Mutations in an antibody Fv that covers a basic, loop-rich surface of a DUF3173 domain-containing protein

The surface covered by this antibody is built mostly from loops, with two short helical stretches beside them, and it carries many positive charges. It belongs to a DUF3173 domain-containing protein from Bacillales, and the sequence shown may be one domain of it. The binder is an Fv, a heavy-chain and a light-chain variable domain, and residues are numbered sequentially along each chain.

Target sequence: MRKITVEKTARILNDFNISFTEGAVKSLVQRQLLKTVPLEYEKRRNSKYNFAIPIKTLGDFLRDKGFTDDEIKNALPYGVEI

Starting antibody, the first parent sequence: VH: EVQLVESGGGLVQPGGSLRLSCAASGFTFSDSYMHWVRQAPGKGLEWLGEIEVGDGDTDYADSVKGRFTISADTSKNTAYLQMNSLRAEDTAVYYCARALSDSLSQALDYWGQGTLVTVSS VL: DIQMTQSPSSLSASVGDRVTITCRASQDIFDDLAWYQQKPGKAPKLLIYSASSLESGVPSRFSGSGSGTDFTLTISSLQPEDFATYYCQQDWNYPFTFGQGTKVEIK

Co-folded model of the target and the binder:
């Protein structure tokens, strides 16, 4: 399952003018508006957080915000399915 | 210790087929991302494709899409590159490599020794 | 596809020199850049991942910097074993393209 860090998610959502900080991404997660998967201890070298956001989940979130399939595919890696 | 060992290279005629194997040891293969990279003689590195071993998801470079297929057999800890409709420009050393599993990065931290494929009449 | 352009294509240097190699991406790749060293007849070896993180077992004279589109590999004091070809690779999006390589030769 392809996933990205909270850090990269914050930068992407900033590009969509949805949120501007890692703290804002954490708030979305805490409010269950953005679902996550755990990052195991061995898999956290590039992130301060013990969870990551699946690419599909981020794509679904952006689609629910009303962004087009083309806008989402241009912003996300790995050929996200919508 | 992590080890990757490619095999199956050799001489093949244009239009022919060849299957390369990448035997893996020293890590949890089913949690890994395995990549294939080739290098034509005297040339640079060319990424060919990858497989997420756990779910079988693959992606390919346009230069090989439709001709090459990546697969994995978790019972044998082995990744495969099936090459069909081979052309002279497919002549290269073929490497398998493992992505960093703990960083969400696809940087390639372990590589096999490579296996030579020569496509010639 | 994201094109990766290395500069220079080759250079000559003496032992002890500071060597700088650059890599430019055709679009923003964040910090998703790796550097590899390859010696003749050998597989590439990972030096740097995530633009600036040193891979385990790699000498500290190697360092990486940059983000976005412009990246640099630096060898602070070139050693005899550092004469090799160096490649960058982006791992932000498929296909995970390499730069064309930079050959570092003895002057």
């Amino acid at each position: 399952m392809r996933k990205i860090t909270v850090e990269k998610t914050a930068r992407i959502l900033n590009d969509f003018n949805i949120s501007f900080t890692e703290g804002a991404v954490k708030s979305l997660v805490q409010r269950q508006l953005l679902k996550t998967v755990p990052l195991e201890y061995e898999k956290r070298r590039n992130s301060k957080y013990n969870f990551a956001i699946p690419i599909k989940t981020l794509g679904d979130f952006l689609r629910d915000k009303g962004f087009t399939d083309d806008e989402i595919k241009n912003a996300l890696p790995y050929g996200v399915e919508i | 210790e992590v080890q990757l060992v490619e095999s199956g290279g050799g001489l093949v005629q244009p239009g022919g087929s060849l299957r390369l194997s990448c035997a893996a040891s020293g890590f949890t293969f089913s949690d890994s991302y395995m990549h294939w990279v080739r290098q034509a003689p005297g040339k640079g590195l060319e990424w060919l494709g990858e497989i997420e071993v756990g779910d079988g998801d693959t992606d390919y470079a346009d230069s090989v899409k439709g001709r090459f297929t990546i697969s994995a057999d978790t019972s044998k800890n082995t990744a495969y590159l099936q090459m069909n409709s081979l052309r002279a420009e497919d002549t290269a050393v073929y490497y398998c490599a493992r992505a960093l599993s703990d960083s969400l990065s696809q940087a390639l931290d372990y590589w096999g020794q490579g296996t030579l494929v020569t496509v010639s009449s | 596809d994201i094109q990766m352009t290395q500069s220079p294509s080759s250079l000559s240097a003496s032992v002890g020199d500071r060597v700088t190699i650059t890599c430019r991406a055709s679009q923003d790749i964040f910090d998703d850049l790796a550097w590899y060293q390859q010696k003749p007849g050998k597989a590439p070896k990972l030096l740097i991942y995530s633009a600036s993180s040193l891979e385990s077992g790699v000498p500290s004279r190697f360092s990486g910097s940059g983000s976005g589109t412009d990246f640099t590999l630096t060898i602070s004091s070139l050693q005899p074993e550092d004469f090799a070809t160096y490649y960058c690779q982006q791992d932000w999006n498929y296909p995970f393209t390499f730069g064309q390589g930079t050959k570092v030769e003895i002057k």

In the starting model, heavy-chain Tyr33 and Glu50 met target Arg2, and heavy-chain Glu52 hydrogen-bonded to the backbone of Met1. Heavy-chain Leu104 lay against Lys3, Ile4, Thr5 and Leu39. On the light chain, Asp28 and Asp32 formed salt bridges with Arg11 and Lys8, Phe30 lay on Arg11, and Ser50 hydrogen-bonded to Asn46. Trp92, Asn93, Tyr94 and Phe96 of the light chain gathered around Pro77 and Tyr78, with Tyr94 also reaching Arg2. The structures and the outcomes below are all computed: they come from a prediction model's view of the interface, and no experiment has tested them.

The first mutant was heavy-chain p.Leu104Ile + light-chain p.Asp28Asn. Leu104 filled the greasy patch between Lys3 and Leu39, while Asp28 paired its charge with Arg11. The double mutant was predicted to impair binding severely, and the parent sequence was kept. The model did not settle on a reliable arrangement, so new contacts cannot be read. Asparagine has no charge to offer Arg11, which may have contributed, but the two mutations were not separated.

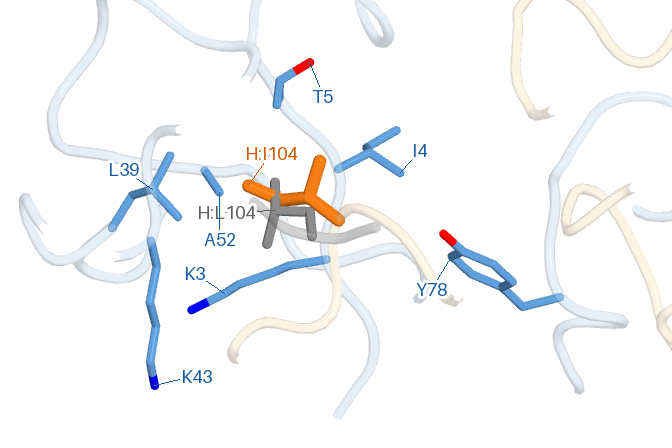
Heavy-chain p.Leu104Ile near target Lys3, Ile4, Thr5 and Leu39, with the old side chain in gray, the new one in orange and the target's residues in blue. Dashes in these pictures mark polar contacts in a single prediction; the text counts only contacts that most of the models share.

Next came heavy-chain p.Asp55Leu + light-chain p.Phe30Glu. Asp55 had no lasting contact with the target, and Phe30 rested on Arg11. This pair scored far below the parent sequence, which stayed in place. A glutamate near Arg11 might have been expected to help, but no dependable pose emerged, and the contacts do not explain the result.

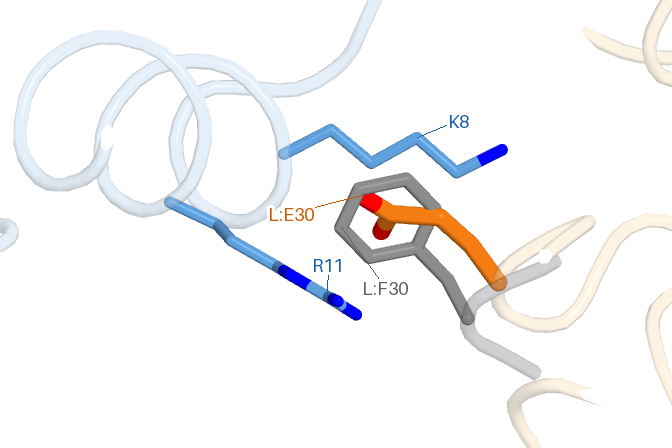
Light-chain p.Phe30Glu beside target Lys8 and Arg11.

A single mutation, light-chain p.Asn93Thr, followed. Asn93 lay against Pro77, and its side chain hydrogen-bonded to the backbone of Tyr78. The mutant was predicted to diminish binding, so asparagine remained. Its pose was too uncertain to show what threonine did. One plausible reason is that threonine lacks asparagine's amide group, and so may not have replaced that hydrogen bond.

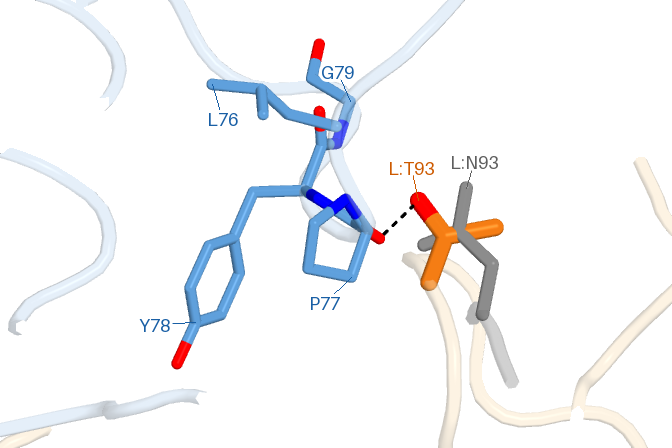
Light-chain p.Asn93Thr next to target Leu76, Pro77, Tyr78 and Gly79.

The light chain then received p.Phe30Trp + p.Asp91Glu. Phe30 sat on Arg11, and Asp91 only grazed Tyr78. Together the mutations were predicted to impair binding, and neither was carried forward. Without a trustworthy pose, the contacts give no reason. Tryptophan's extra bulk may have been hard to place, but the longer acid at position 91 could equally have been involved.

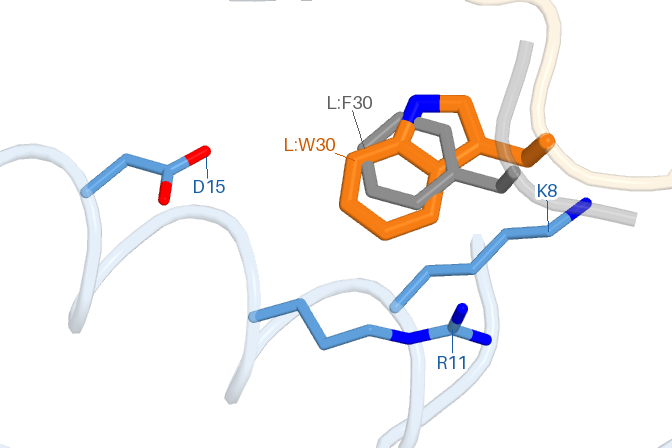
Light-chain p.Phe30Trp near target Lys8, Arg11 and Asp15.

In the heavy chain, p.Asp102Tyr + p.Ser103Leu changed two neighbors that both lay at the fringe of Lys43. The mutant scored far below the parent sequence and was dropped. Its arrangement was again unresolved. The pair replaced an acid and a small polar residue with two large side chains near a lysine, a poorer match in charge and polarity that may account for part of the loss.

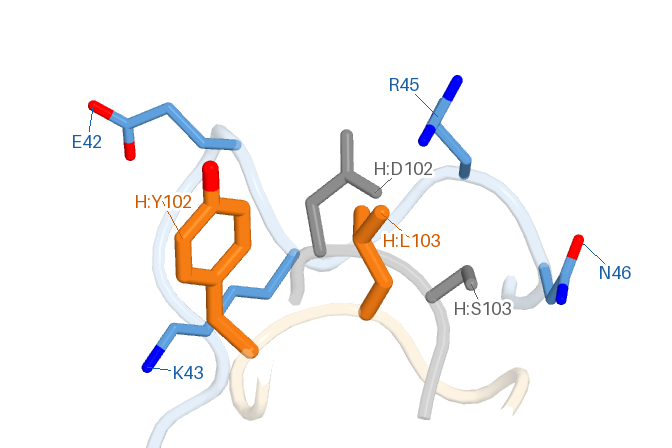
Heavy-chain p.Asp102Tyr + p.Ser103Leu, laid onto the parent's pose, near target Glu42, Lys43, Arg45 and Asn46.

Heavy-chain p.Ser101Gly + light-chain p.Phe30Thr paired a residue at the margin of Lys43 with the phenylalanine on Arg11. Predicted binding fell below that of the parent sequence, which was retained. Here the contacts were visible: Gly101 still skirted Lys43, and Thr30 still touched Arg11. Light-chain Trp92 even gained a backbone-to-backbone hydrogen bond with Tyr78, and Asn93 bonded to the backbone of Gly79. Threonine's smaller surface against Arg11 may have outweighed these gains.

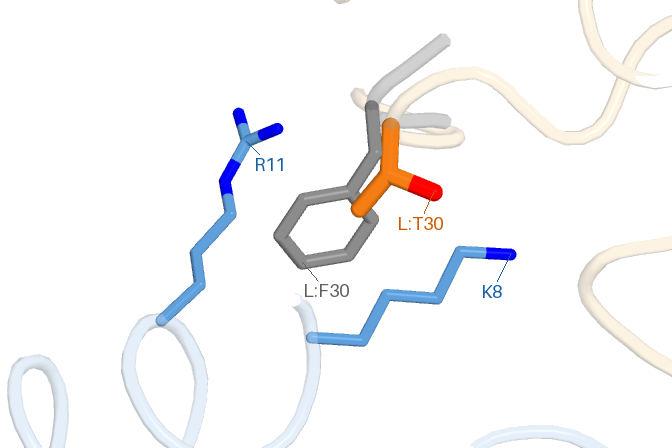
Light-chain p.Phe30Thr beside target Lys8 and Arg11.

Light-chain p.Asn93His returned to the residue that touched Pro77 and hydrogen-bonded to the backbone of Tyr78. This mutant was predicted to improve binding and became the new parent sequence. His93 lay across Asn74, Pro77, Tyr78 and Gly79, and its side chain hydrogen-bonded to the backbone of Leu76. Trp92 spread onto Ala75 and Leu76, and heavy-chain Gln106 reached Tyr78, although light-chain Asp28 lost its salt bridge with Arg11. Histidine probably suited the site because its ring is both flat and polar.

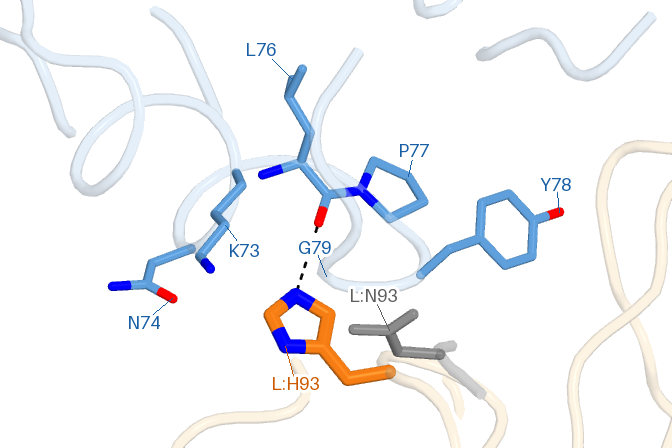
Light-chain p.Asn93His among target Lys73, Asn74, Leu76, Pro77, Tyr78 and Gly79.

Light-chain p.His93Phe then kept an aromatic ring at that position but removed its polar atoms. His93 had been touching four target residues and bonding to the backbone of Leu76. The mutant was predicted to diminish binding greatly, and histidine stayed. No reliable pose was available, but phenylalanine's side chain cannot hydrogen-bond to that backbone, which is a likely part of the cost.

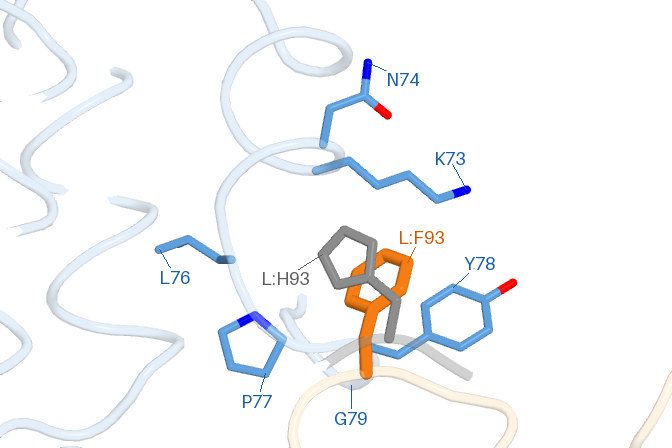
Light-chain p.His93Phe among target Lys73, Asn74, Leu76, Pro77, Tyr78 and Gly79.

The next mutant joined heavy-chain p.Ser103Glu + light-chain p.Phe30Tyr. Ser103 made only glancing contact with Lys3 and Tyr78, and Phe30 lay on Arg11 and Ile12. The pair scored above the parent sequence and replaced it. Glu103 formed a salt bridge with Lys3 and a backbone-to-backbone hydrogen bond with it. Tyr30 covered Lys8, Arg11 and Ile12 and hydrogen-bonded to Asp15. Heavy-chain Asp102 also gained a salt bridge with Arg45. An acid facing Lys3 is a sensible match of charge, but the share due to each mutation is unknown.

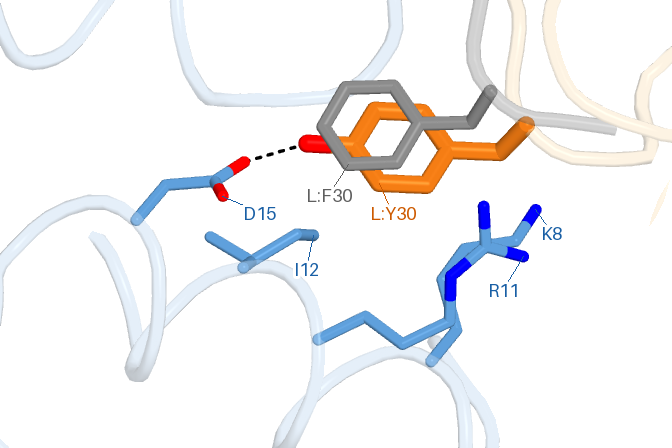
Light-chain p.Phe30Tyr near target Lys8, Arg11, Ile12 and Asp15.

Light-chain p.Asp91Asn + p.Tyr94Ser came next. Asp91 had no steady contact, whereas Tyr94 lay on Tyr78 and Val80 and shared a backbone-to-backbone hydrogen bond with Tyr78. The double mutant was predicted to impair binding severely, and the parent sequence was unchanged. Ser94 kept only some contact with Tyr78, while Asn91 brushed Arg2. Heavy-chain Asp102 also lost its salt bridge with Arg45. Serine's small side chain covers less of the target than tyrosine's ring, a probable contributor.

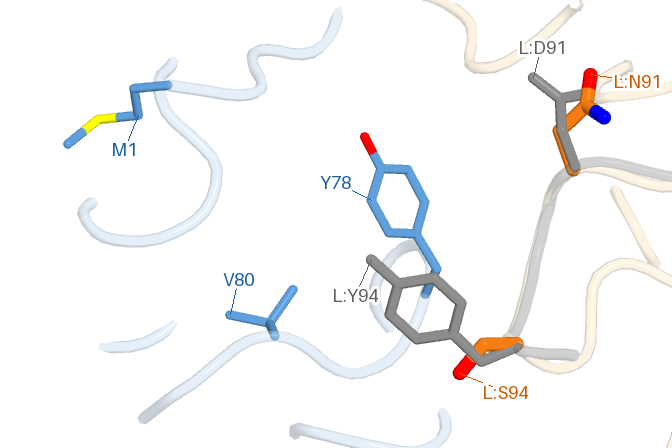
Light-chain p.Asp91Asn + p.Tyr94Ser near target Met1, Tyr78 and Val80.

In the heavy chain, p.Asp102Asn + p.Leu104Gly altered a residue that touched Lys43 and paired with Arg45, and another that packed on Lys3, Ile4, Thr5 and Leu39. The mutant scored below the parent sequence and was set aside. The whole pose shifted. Asn102 stayed on Lys43 without the salt bridge, and Gly104 merely skimmed Lys3 and Lys8. Heavy-chain Glu103 lost its salt bridge with Lys3, and light-chain Asp31 lost one with Lys8. Removing one charge and one greasy side chain together probably loosened this region.

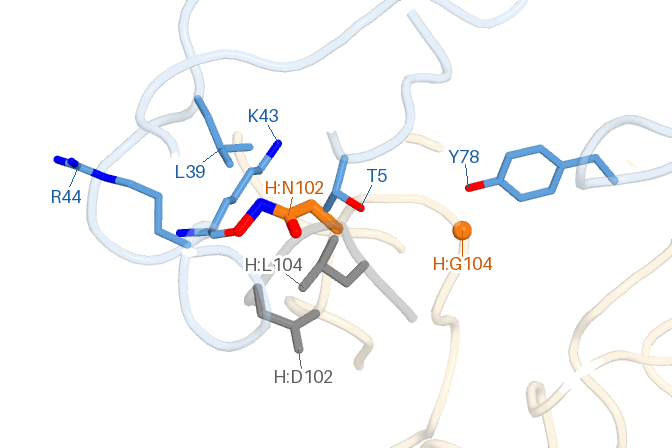
Heavy-chain p.Asp102Asn + p.Leu104Gly, with the parent laid onto the mutant's pose, near target Thr5, Leu39, Lys43, Arg44 and Tyr78.

Heavy-chain p.Ser105Phe + light-chain p.Asp91Asn changed two residues with no steady target contact. Predicted binding dropped, and neither mutation was kept. Phe105 only grazed Asn46, and Asn91 remained unengaged. Heavy-chain Glu52 bonded to the backbone of Met1 and light-chain Glu55 paired with Arg45, but heavy-chain Asp102 lost its salt bridge with Arg45. A large greasy ring with little to cover may have been a poor exchange for serine.

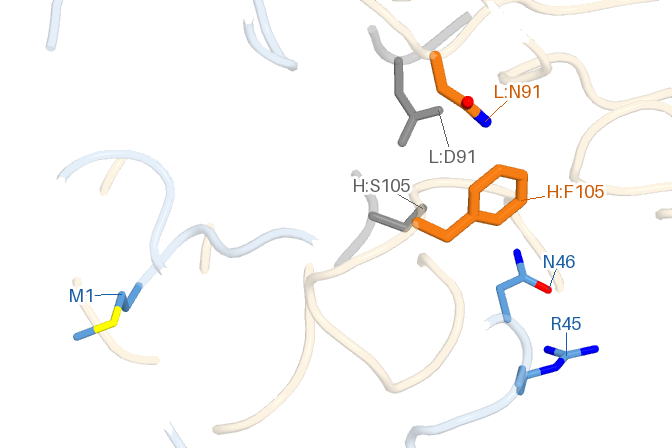
Heavy-chain p.Ser105Phe + light-chain p.Asp91Asn near target Met1, Arg45 and Asn46.

Light-chain p.Tyr30Asp + p.Ser53Gln followed. Tyr30 covered Lys8, Arg11 and Ile12 and hydrogen-bonded to Asp15, while Ser53 lightly touched Arg45. The mutant was predicted to boost binding and became the parent sequence. Asp30 formed salt bridges with both Lys8 and Arg11, and Gln53 lay on Asn46. Light-chain Asp31 also paired with Arg11, though heavy-chain Asp102 lost its link to Arg45. A negative charge between two positive ones is the likeliest benefit, but the contribution of Gln53 was not isolated.

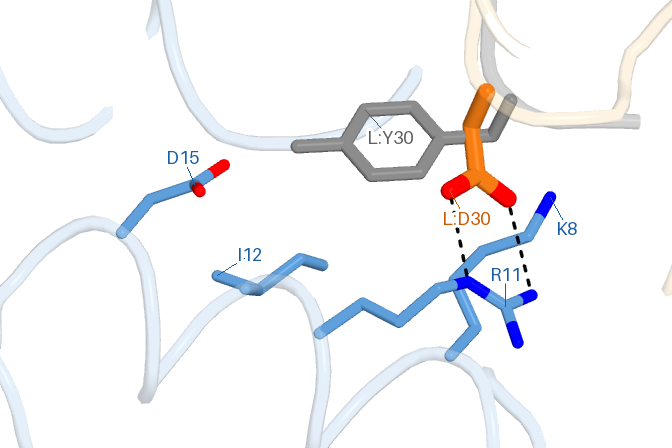
Light-chain p.Tyr30Asp near target Lys8, Arg11, Ile12 and Asp15.

Heavy-chain p.Gln106Glu was tried alone. Gln106 lay on Tyr78 and hydrogen-bonded to it. The mutant scored far below the parent sequence, so glutamine stayed. Glu106 did form a salt bridge with Arg2, but its hydrogen bond to Tyr78 was gone, and light-chain Tyr94 lost both its backbone bond with Tyr78 and its contact with Val80. The new charge pair apparently did not repay those losses.

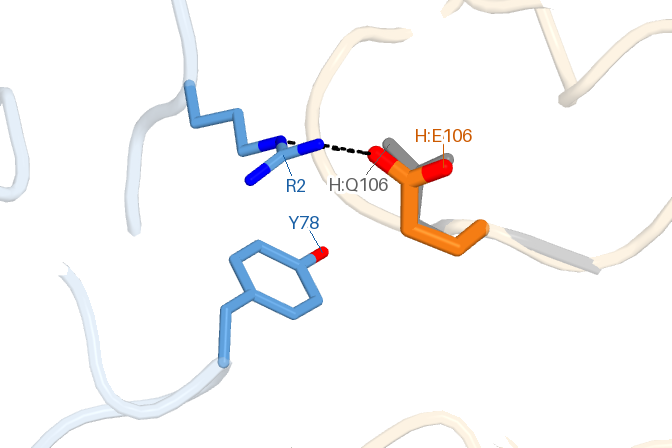
Heavy-chain p.Gln106Glu near target Arg2 and Tyr78.

The same change was then combined with another, as heavy-chain p.Gln106Glu + light-chain p.Tyr49Glu. Tyr49 packed on Arg45 and hydrogen-bonded to it. The pair was predicted to impair binding, though less severely than p.Gln106Glu alone, and the parent sequence held. Glu49 formed a salt bridge with Arg45 and hydrogen-bonded to Asn46, and Glu106 again paired with Arg2. The hydrogen bond between position 106 and Tyr78 was missing once more, which may explain why added charge pairs were not enough.

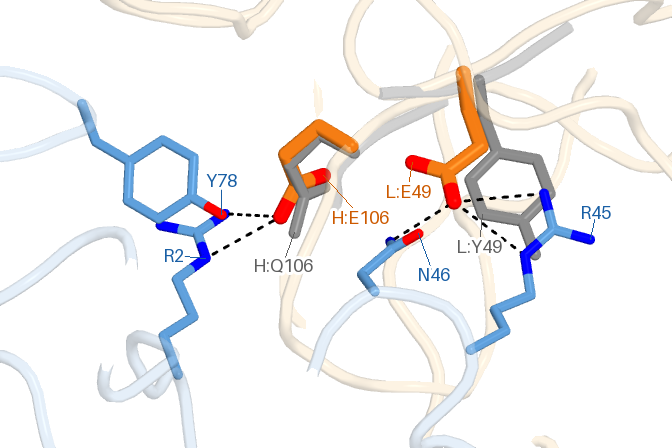
Heavy-chain p.Gln106Glu + light-chain p.Tyr49Glu near target Arg2, Arg45, Asn46 and Tyr78.

Heavy-chain p.Asp102Ser + light-chain p.Asp30Phe affected an aspartate resting on Lys43 and another bridging Lys8 and Arg11. Predicted binding was greatly diminished, and both aspartates were retained. Ser102 hardly met Lys43, and Phe30 lay on Arg11 without any salt bridge. Heavy-chain Glu103 also lost its hydrogen bonds to the backbones of Met1 and Lys3. The loss of two negative charges from a basic surface is a reasonable explanation.

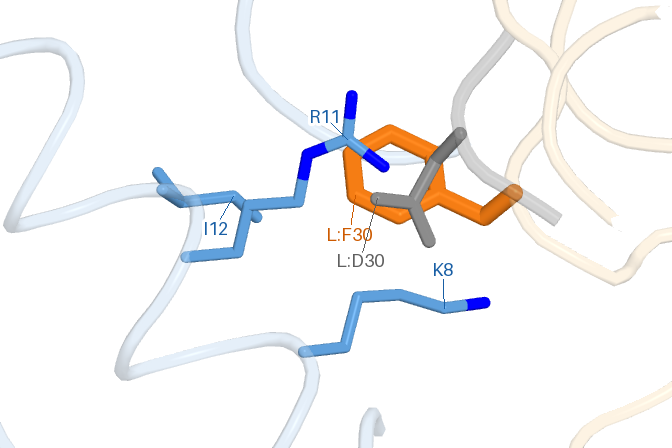
Light-chain p.Asp30Phe near target Lys8, Arg11 and Ile12.

Heavy-chain p.Ser101Asp changed a residue whose backbone hydrogen-bonded to Lys43. The mutant was predicted to leave binding essentially unchanged, and the parent sequence was kept. Asp101 only skirted Lys43, and the backbone bond disappeared. No salt bridge took its place, so this contact seems to have mattered little.

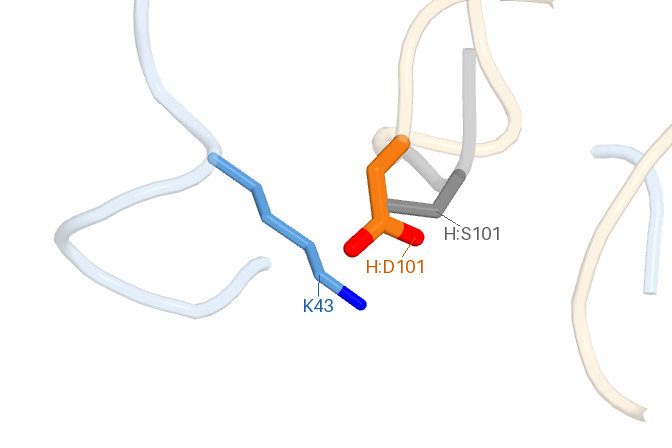
Heavy-chain p.Ser101Asp beside target Lys43.

Heavy-chain p.Leu104Ile + light-chain p.Asp30Phe combined two changes already seen with other partners. Leu104 packed on Lys3, Thr5 and Leu39, and its backbone bonded to Arg2; Asp30 bridged Lys8 and Arg11. The mutant scored below the parent sequence and was not adopted. Ile104 kept Lys3 and Thr5 but lost Leu39 and the bond to Arg2, while Phe30 covered Arg11 and Ile12 without a salt bridge. Both the poorer greasy fit and the missing charge may have counted.

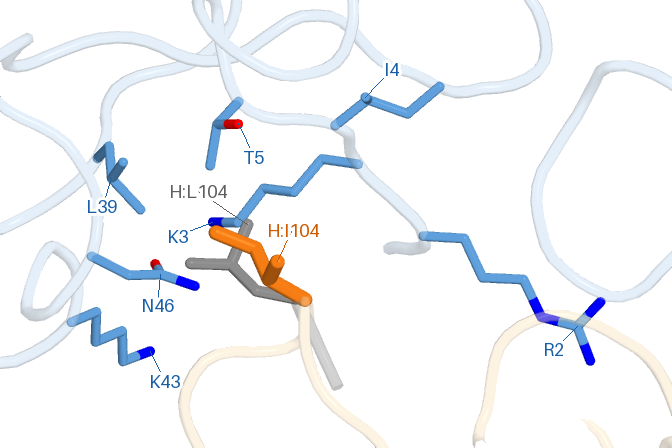
Heavy-chain p.Leu104Ile near target Arg2, Lys3, Ile4, Thr5 and Leu39.

The best design overall was therefore the parent sequence established by light-chain p.Tyr30Asp + p.Ser53Gln. It differs from the start by heavy-chain p.Ser103Glu and light-chain p.Phe30Asp, p.Ser53Gln and p.Asn93His. Its predicted binding is far better than the starting antibody's, although the model is only moderately confident in the interface.

Final antibody: VH: EVQLVESGGGLVQPGGSLRLSCAASGFTFSDSYMHWVRQAPGKGLEWLGEIEVGDGDTDYADSVKGRFTISADTSKNTAYLQMNSLRAEDTAVYYCARALSDELSQALDYWGQGTLVTVSS VL: DIQMTQSPSSLSASVGDRVTITCRASQDIDDDLAWYQQKPGKAPKLLIYSASQLESGVPSRFSGSGSGTDFTLTISSLQPEDFATYYCQQDWHYPFTFGQGTKVEIK

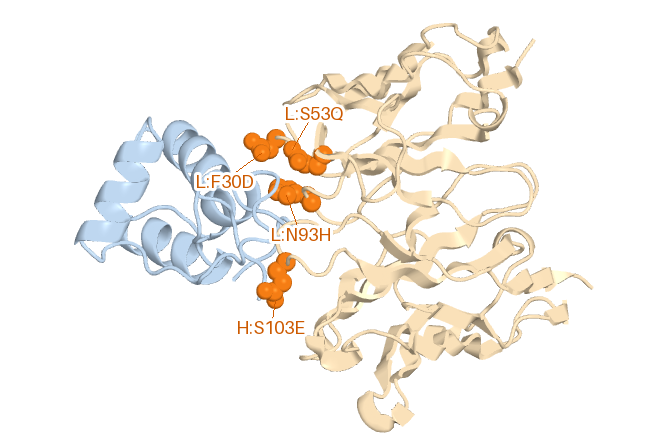
The whole final complex, with the target in pale blue, the binder in pale orange and the side chains that differ from the start as orange spheres.

What the predictions favor is a binder that answers this target's positive charges with well-placed acids and covers its Pro77–Tyr78 loop with polar and aromatic side chains. Light-chain position 30 suits aspartate, facing Lys8 and Arg11 beside Asp31 and Asp32; phenylalanine there lowered the score in two combinations. Glutamate at the same position did poorly in an earlier background, together with another mutation, so an acid is not assured of success. Heavy-chain position 103 appears to suit glutamate against Lys3, though it was tested only with a partner.

Light-chain position 93 gives the clearest lesson: histidine, which can both pack and hydrogen-bond, was favored over asparagine, threonine and phenylalanine. Nearby, a tyrosine at light-chain position 94 and a neutral glutamine at heavy-chain position 106 serve Tyr78. Glutamate at 106 is best avoided, even though it reaches Arg2. Heavy-chain position 104 seems to want leucine against Lys3, Thr5 and Leu39, and heavy-chain position 102 seems to want aspartate near Lys43, but every change at either place came with another mutation. Heavy-chain position 101 looks tolerant of aspartate. The broader caution is that a new salt bridge is predicted to help only when it does not cost contacts the interface already relies on.